Interviewer: How does a binder grip a surface crowded with arginine and lysine, when nonpolar patches and an aspartate lie among those positive charges? That is the problem at this largely helical site on a mobilization protein from Acetobacter, faced here by a 79-residue minibinder.

The target sequence is: MRRDVAERLLDAEAEVERAELRVRLAQAKAEQARCRVEKLRARTQRNEARRKIVLGSVILLAPPEAYEEVLSELLPLMRESDRALVTSSSEGDNHRRDTQRKAILGGAFITAARDRGDFRELLNTLIRCLERPHDIALFKGWTL

The starting binder is: SLKEALEFYQEFFNVDPEELEDDPELIADFLYFLDEEGSPEDREGAQPYIDIVNDPDFDEDFEEAGEDFLEDFGELFKQ

Here is the predicted structure of the unmutated complex.
Amino acid sequence: MRRDVAERLLDAEAEVERAELRVRLAQAKAEQARCRVEKLRARTQRNEARRKIVLGSVILLAPPEAYEEVLSELLPLMRESDRALVTSSSEGDNHRRDTQRKAILGGAFITAARDRGDFRELLNTLIRCLERPHDIALFKGWTL
Amino acid sequence: SLKEALEFYQEFFNVDPEELEDDPELIADFLYFLDEEGSPEDREGAQPYIDIVNDPDFDEDFEEAGEDFLEDFGELFKQ
């Protein structure tokens, strides 16, 4: 089948336009994928911080003898400013400072558990003992 | 106050104020945080909403119930 040059030119121009549209669509899909990745990364970072707070809470509720023993092993893993915050008097403190203490304790505990099997076993035991549904969900599928 | 608690949450978790206003998942996360770490006063002020997110039937994806939840939550911060 033969077409004149004008028809062939129009067909070629339409093909270019369709190709350009496909490029714009692919770019839009890539942008959507980037946004999803950014949201998932932010959620991962928030969940990491929440895990530290939860673990710190459990440590702070331990019997005094167990708490003091664990604390003595975690203090060397902390920065000096963090040790000062954790060991300072909590009398008259607000809940924000308590949250910060919990996060520091939980962070140091995780660090210890990466290096020491005894702390890893304690960590796994504490996770199994979590009672709140949201706390349990935070550790679902989580590993050191 | 609830406003101060929200500011602390945003600073601690690096959440932009713009993200929170339009994201039911982030609002629910703040309520979970408030239930766990909030003062008794702040928890009491938000207790109806804390009860909503702790309900076993709560839709975590927010596909079907998000807008009413967002509007009601916004009313908590009008002082």

Designer: All the structures and outcomes we discuss are model predictions, not experimental results. At the start, the binder's first helix lays F8, F12 and F13 against the target, while its third helix offers a run of acidic side chains to the basic surface.

Interviewer: What happens with F12E, E25D and P40S together?

Designer: They are predicted to weaken binding severely, so the start remains the working design. Originally F12 rests on target I53, E25 in helix 3 pairs with target R43, and P40 in helix 4 meets target H95. The variant cannot be placed reliably. Putting a charge against isoleucine is plausibly costly, but the edits cannot be separated.

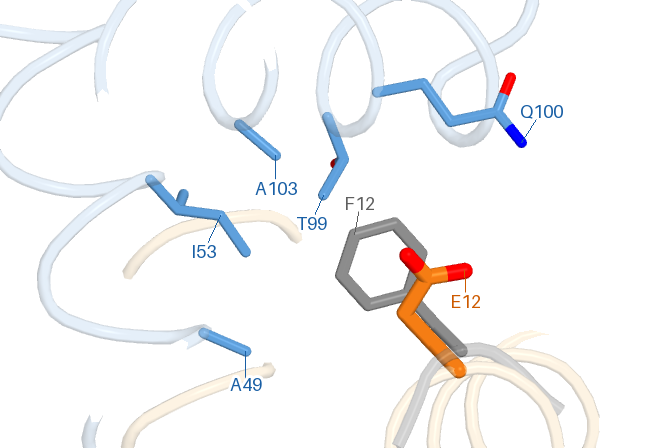
F12E near target A49, I53, T99, Q100 and A103, with the old side chain gray, the new one orange and target residues blue. Dashes in these pictures mark polar contacts in a single prediction; the text counts only contacts that most of the models share.

Interviewer: And E37L, in helix 3?

Designer: Predicted binding weakens sharply, and the edit is dropped. E37 lies against target I53, T99 and K102, hydrogen bonding to the threonine and forming a salt bridge with the lysine. Leucine can make neither polar interaction, which probably explains why no dependable bound arrangement emerges.

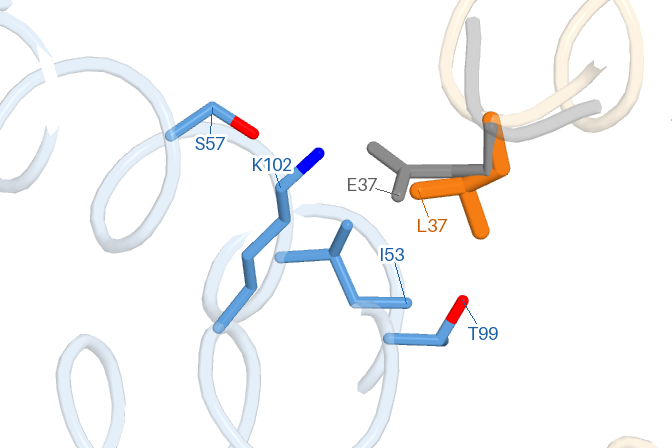
E37L with target I53, S57, T99 and K102.

Interviewer: What about E36N next door?

Designer: It is predicted to strengthen binding and enters the working design. E36 pairs with target R50 and leans on target R132, but sits near the negative charge of target D135. Asparagine instead hydrogen bonds to both R132 and D135, while binder D35 gains hydrogen bonds to target R132 and H134. Relieving the repulsion appears to be worth the lost salt bridge.

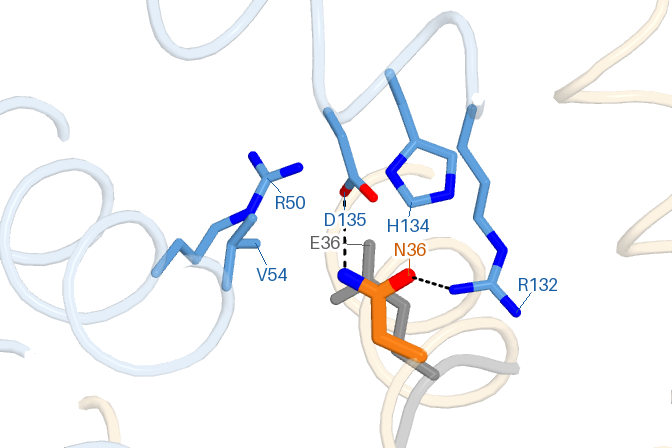
E36N among target R50, V54, R132, H134 and D135.

Interviewer: The next step combines Y32M, V53I and F58N. How does it fare?

Designer: Modelled binding strengthens, and all three carry forward. In helix 3, M32 touches target R50 and H134, as the tyrosine does. Binder I53 in helix 4 reaches target H134, where valine has no lasting contact. Loop position 58 stays off the target, and binder N36 loses its hydrogen bond to target R132. This step alone cannot assign the credit.

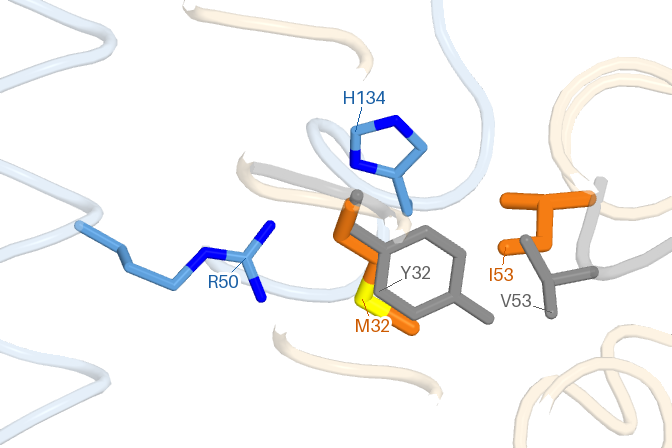
Y32M and V53I beside target R50 and H134.

Interviewer: What if M32Y alone puts the tyrosine back?

Designer: That is predicted to weaken binding greatly, so methionine matters in this background and stays. Both side chains meet target R50 and H134, but with tyrosine, binder D35 no longer nestles against target R132 and H134. A flexible chain may let its neighbors settle better than a broad ring does.

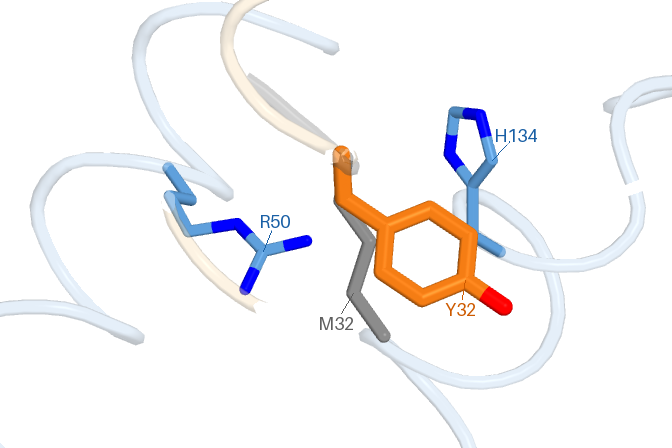
M32Y beside target R50 and H134.

Interviewer: How about F33Y, D35G and N36Y, all in helix 3?

Designer: Together they weaken predicted binding markedly and are discarded. Y33 only grazes target T99, on which F33 rests. Glycine gives up D35's salt bridge to target R132 and hydrogen bond to target H134. Y36 lies against those same residues but lacks asparagine's bond to target D135. Any of these losses could contribute.

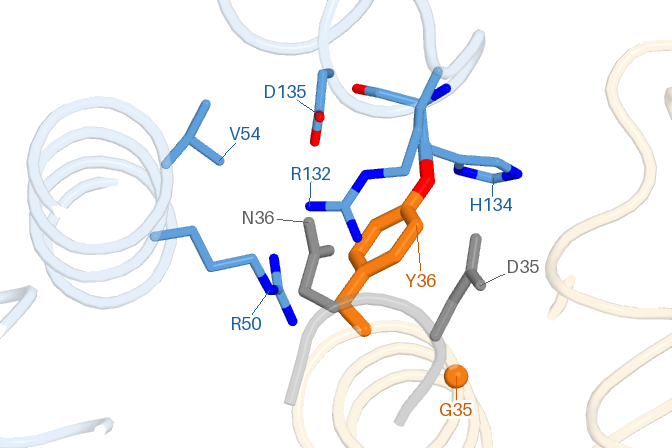
N36Y and D35G with target R50, V54, R132, H134 and D135.

Interviewer: What do L20Y, G45E and D59E do?

Designer: Predicted binding is essentially unchanged, and the working design stands. These positions, in helix 2, helix 4 and a loop respectively, make no persistent target contact before or after. Extra negative charge seems to offer little without a partner.

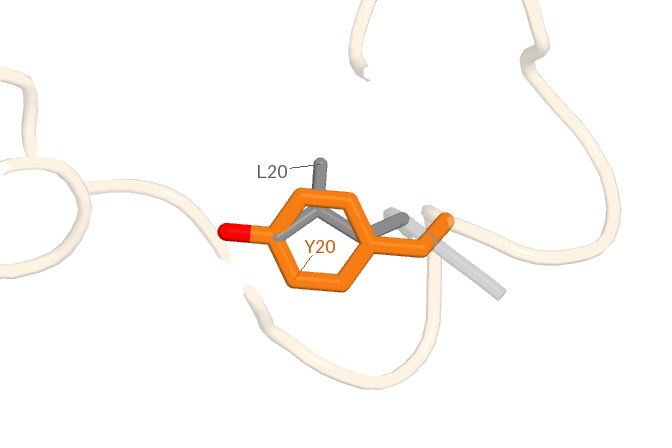
L20Y, with no target residue near enough to draw.

Interviewer: Suppose N36E restores the original glutamate.

Designer: Binding is expected to weaken, so N36 stays. Its hydrogen bond to target D135 gives way to a close approach of like charges, and binder D35 loses its hydrogen bond to target H134. That supports the repulsion explanation.

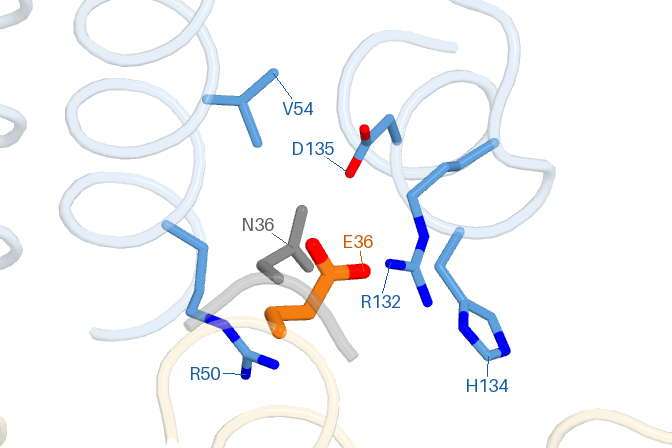
N36E among target R50, V54, R132, H134 and D135.

Interviewer: And L26R, earlier in helix 3?

Designer: This edit is predicted to weaken binding and is not kept. Leucine lies along target R46, whose side chain has a hydrocarbon stem. Arginine still touches it but brings positive charges together, a likely penalty. The salt bridge from binder D23 to target K39 also disappears.

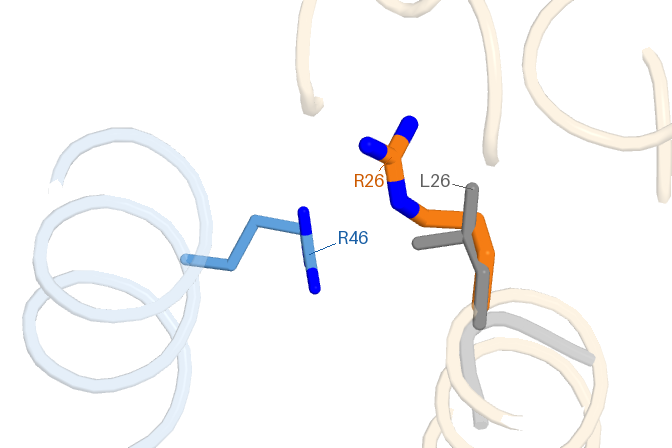
L26R against target R46.

Interviewer: What comes of E4H in helix 1?

Designer: There is no appreciable change in predicted binding, and E4 remains. Either side chain merely brushes target R96, so there is apparently little to lose.

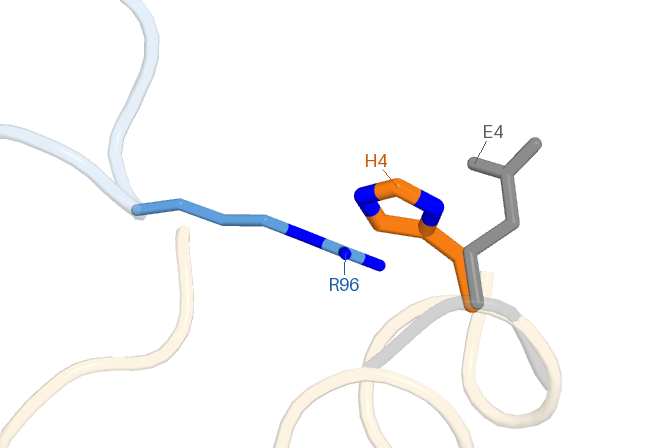
E4H near target R96.

Interviewer: Take E25H, L26M and D29L as one step.

Designer: They are predicted to weaken binding drastically, and none is retained. In the working design, this stretch of helix 3 pairs E25 with target R43, rests L26 on target R46, and bridges D29 to target R46 and R50. The variant has no trustworthy placement. Removing the acids that face those arginines is a likely cause, though no edit is isolated.

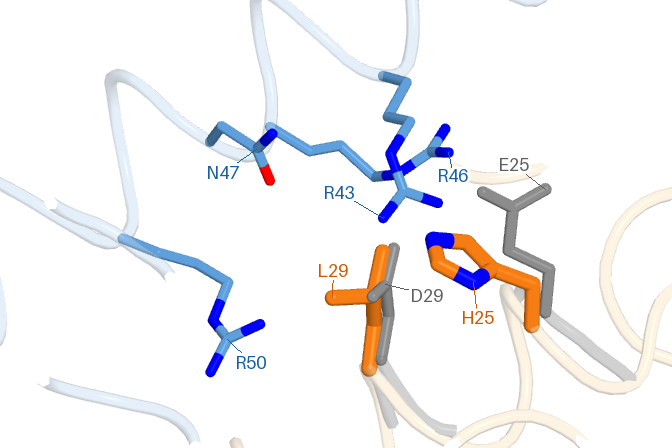
D29L and E25H, overlaid on the earlier design's pose, with target R43, R46, N47 and R50.

Interviewer: How does N36Q compare?

Designer: Glutamine weakens computed binding, so asparagine stays. The amide is the same, but on a longer chain it only skims target R50, V54, R132 and D135, without the hydrogen bond to D135. Binder M32 and D35 also lose contacts. Length seems to matter as well as charge.

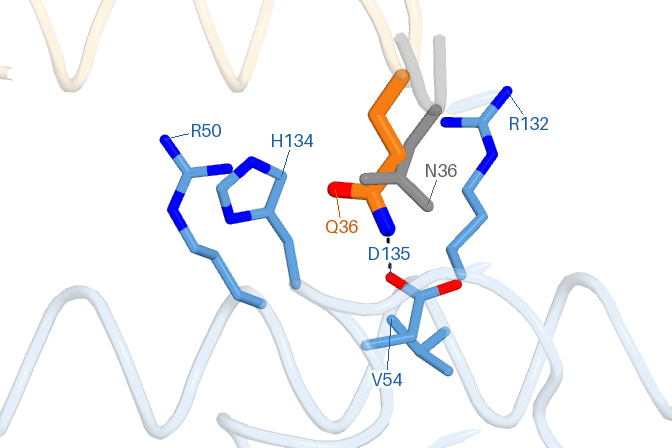
N36Q among target R50, V54, R132, H134 and D135.

Interviewer: What about F62V, in helix 5?

Designer: Modelled binding holds about level, and the edit is not adopted. F62 covers target P133, H134 and A137, whereas valine keeps no stable contact. The phenyl ring's packing apparently contributes little overall.

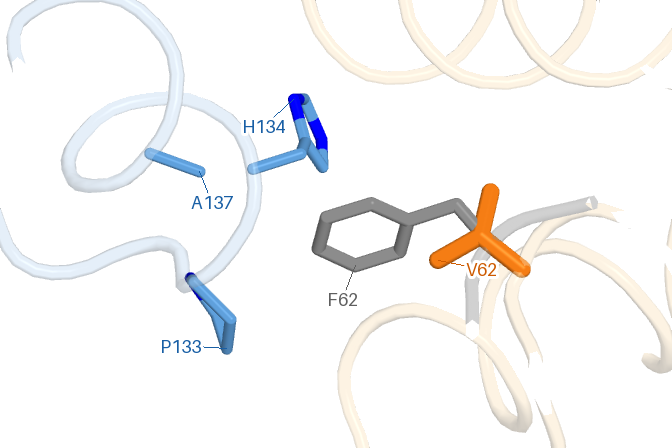
F62V near target P133, H134 and A137.

Interviewer: And F62S?

Designer: Again the prediction is about the same, leaving F62 in place. Serine also lets go of that target patch, so a small polar residue seems as tolerable as a small nonpolar one.

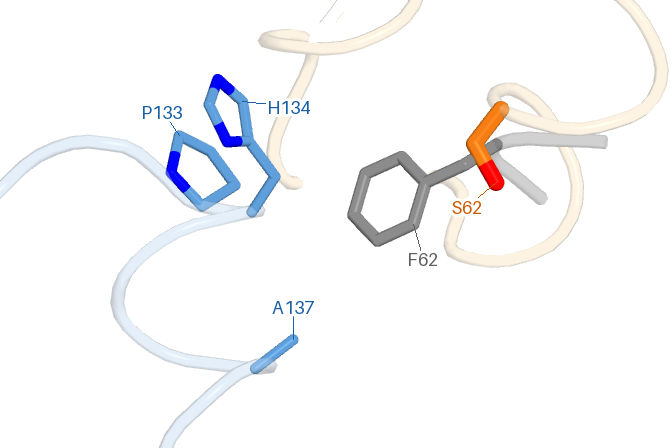
F62S near target P133, H134 and A137.

Interviewer: What does N36R do?

Designer: It is predicted to weaken binding and is set aside. Arginine replaces the hydrogen bond to target D135 with a salt bridge, touches target V54 and hydrogen bonds to target S57. However, it approaches the positive target R132, while binder M32 slips off target R50 and binder D35 loses its packing against R132. Glutamate and glutamine cause those same packing losses, suggesting that longer side chains here disturb their neighbors.

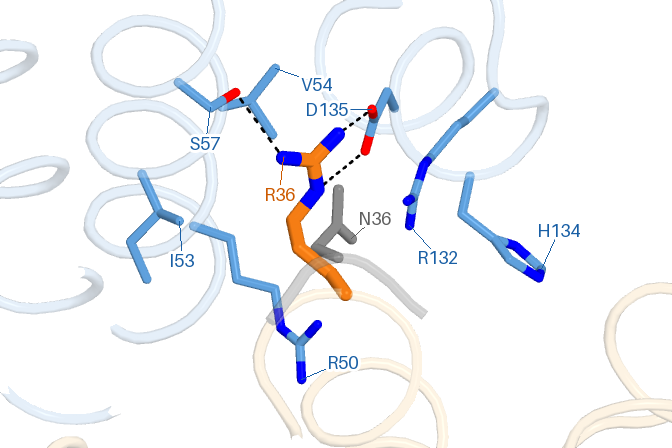
N36R with target R50, I53, V54, S57, R132, H134 and D135.

Interviewer: How does the loop edit D23E turn out?

Designer: It leaves expected binding much as it is, and D23 stays. Both acids form a salt bridge with target K39, perhaps because a loop and a flexible lysine can absorb the difference in length.

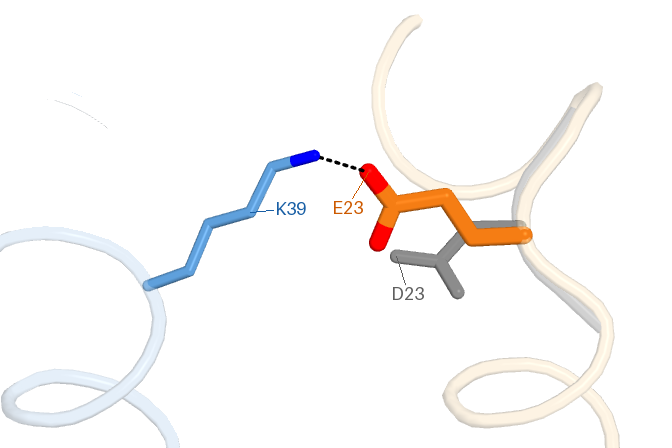
D23E beside target K39.

Interviewer: What follows from F13A, E25Y and N54A?

Designer: Predicted binding weakens steeply, so the working design is unchanged. F13 in helix 1 spreads over target R46, A49 and R50, E25 pairs with target R43, and N54 in helix 4 touches target P133. No convincing complex emerges for the variant. Lost aromatic packing and lost charge pairing are both plausible reasons.

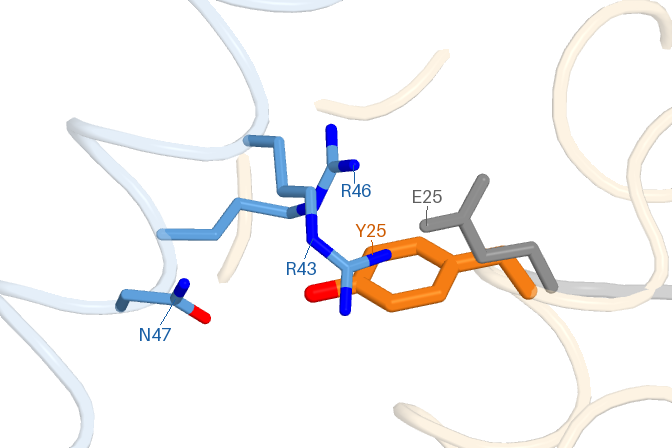
E25Y, overlaid on the earlier design's pose, with target R43, R46 and N47.

Interviewer: And E4Q, F33Q and N54S?

Designer: The set is predicted to weaken binding heavily and is dropped. Position 4 still just brushes target R96, and S54 loses touch with target P133. Q33 exchanges phenylalanine's packing against target T99 for a hydrogen bond to target R50, while binder F12 also leaves T99. I suspect disruption of that aromatic cluster, but F33Q is not tested alone.

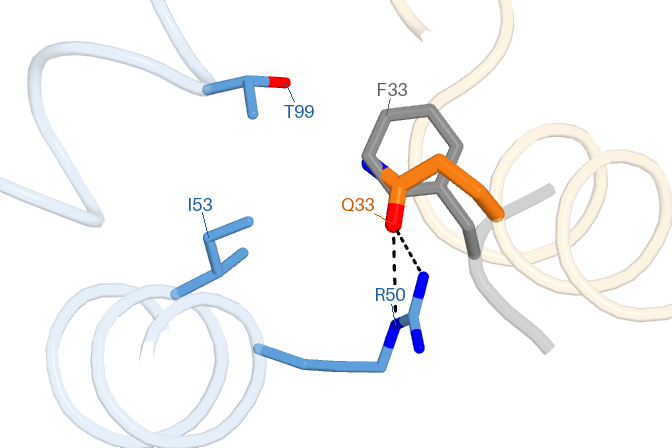
F33Q with target R50, I53 and T99.

Interviewer: What happens with F62Y?

Designer: Tyrosine is predicted to strengthen binding and joins the working design. It keeps phenylalanine's contact with target H134, though not those with P133 and A137. Binder D35 gains a backbone hydrogen bond to target R132 and loses its packing against H134. These contacts do not clearly explain the gain, especially as valine and serine make little difference.

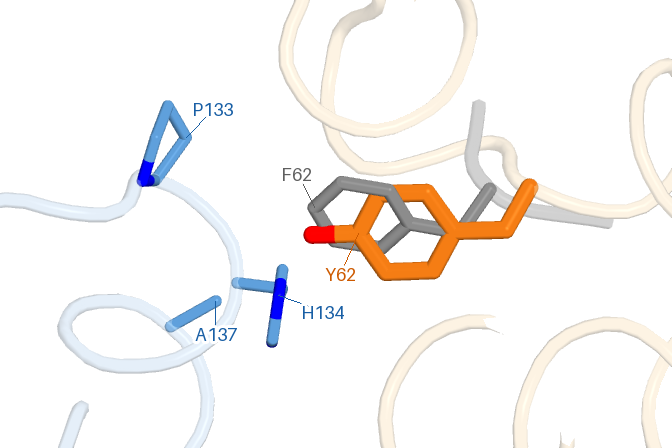
F62Y near target P133, H134 and A137.

Interviewer: Which design is best overall?

Designer: The one carrying Y32M, E36N, V53I, F58N and F62Y. It is predicted to bind far more strongly than the start, with a confidently modelled interface.

Its sequence is: SLKEALEFYQEFFNVDPEELEDDPELIADFLMFLDNEGSPEDREGAQPYIDIINDPDNDEDYEEAGEDFLEDFGELFKQ

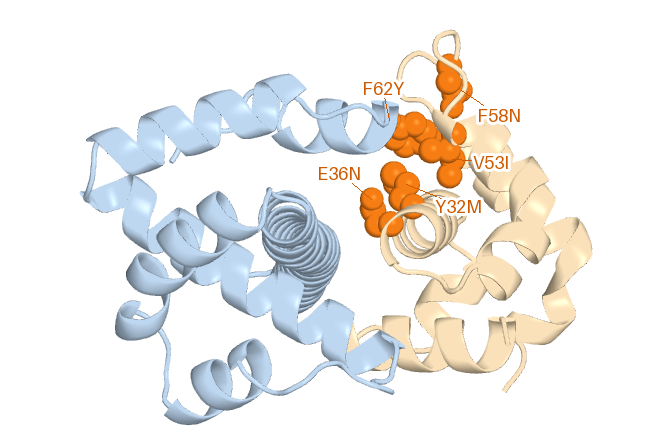
The whole final complex, with the target pale blue, the binder pale orange and side chains that differ from the start as orange spheres.

Interviewer: So what does this target want from a binder?

Designer: The predictions favor acids on helix 3 that each have a basic partner: E25 for target R43, D29 for target R46 and R50, D35 for target R132, and E37 for target K102. The evidence is most direct for E37, since the others change only in combinations.

They also favor nonpolar packing beside those charges. Binder F8, F12, F13 and F33 cover the region around target A49, I53 and T99, although their individual contributions are unresolved, and binder L26 suits target R46. Around target H134, the preferred binder has flexible methionine at 32 and tyrosine at 62, alongside an isoleucine at 53 whose separate value is unknown. Facing target D135, position 36 does best with short, neutral asparagine.

The predictions argue against longer or charged residues at 36, tyrosine at 32, positive charge at 26, and stripping away the paired acids of helix 3 or the central phenylalanines. Even on this positive surface, an acid is favored only where its immediate neighbors suit it.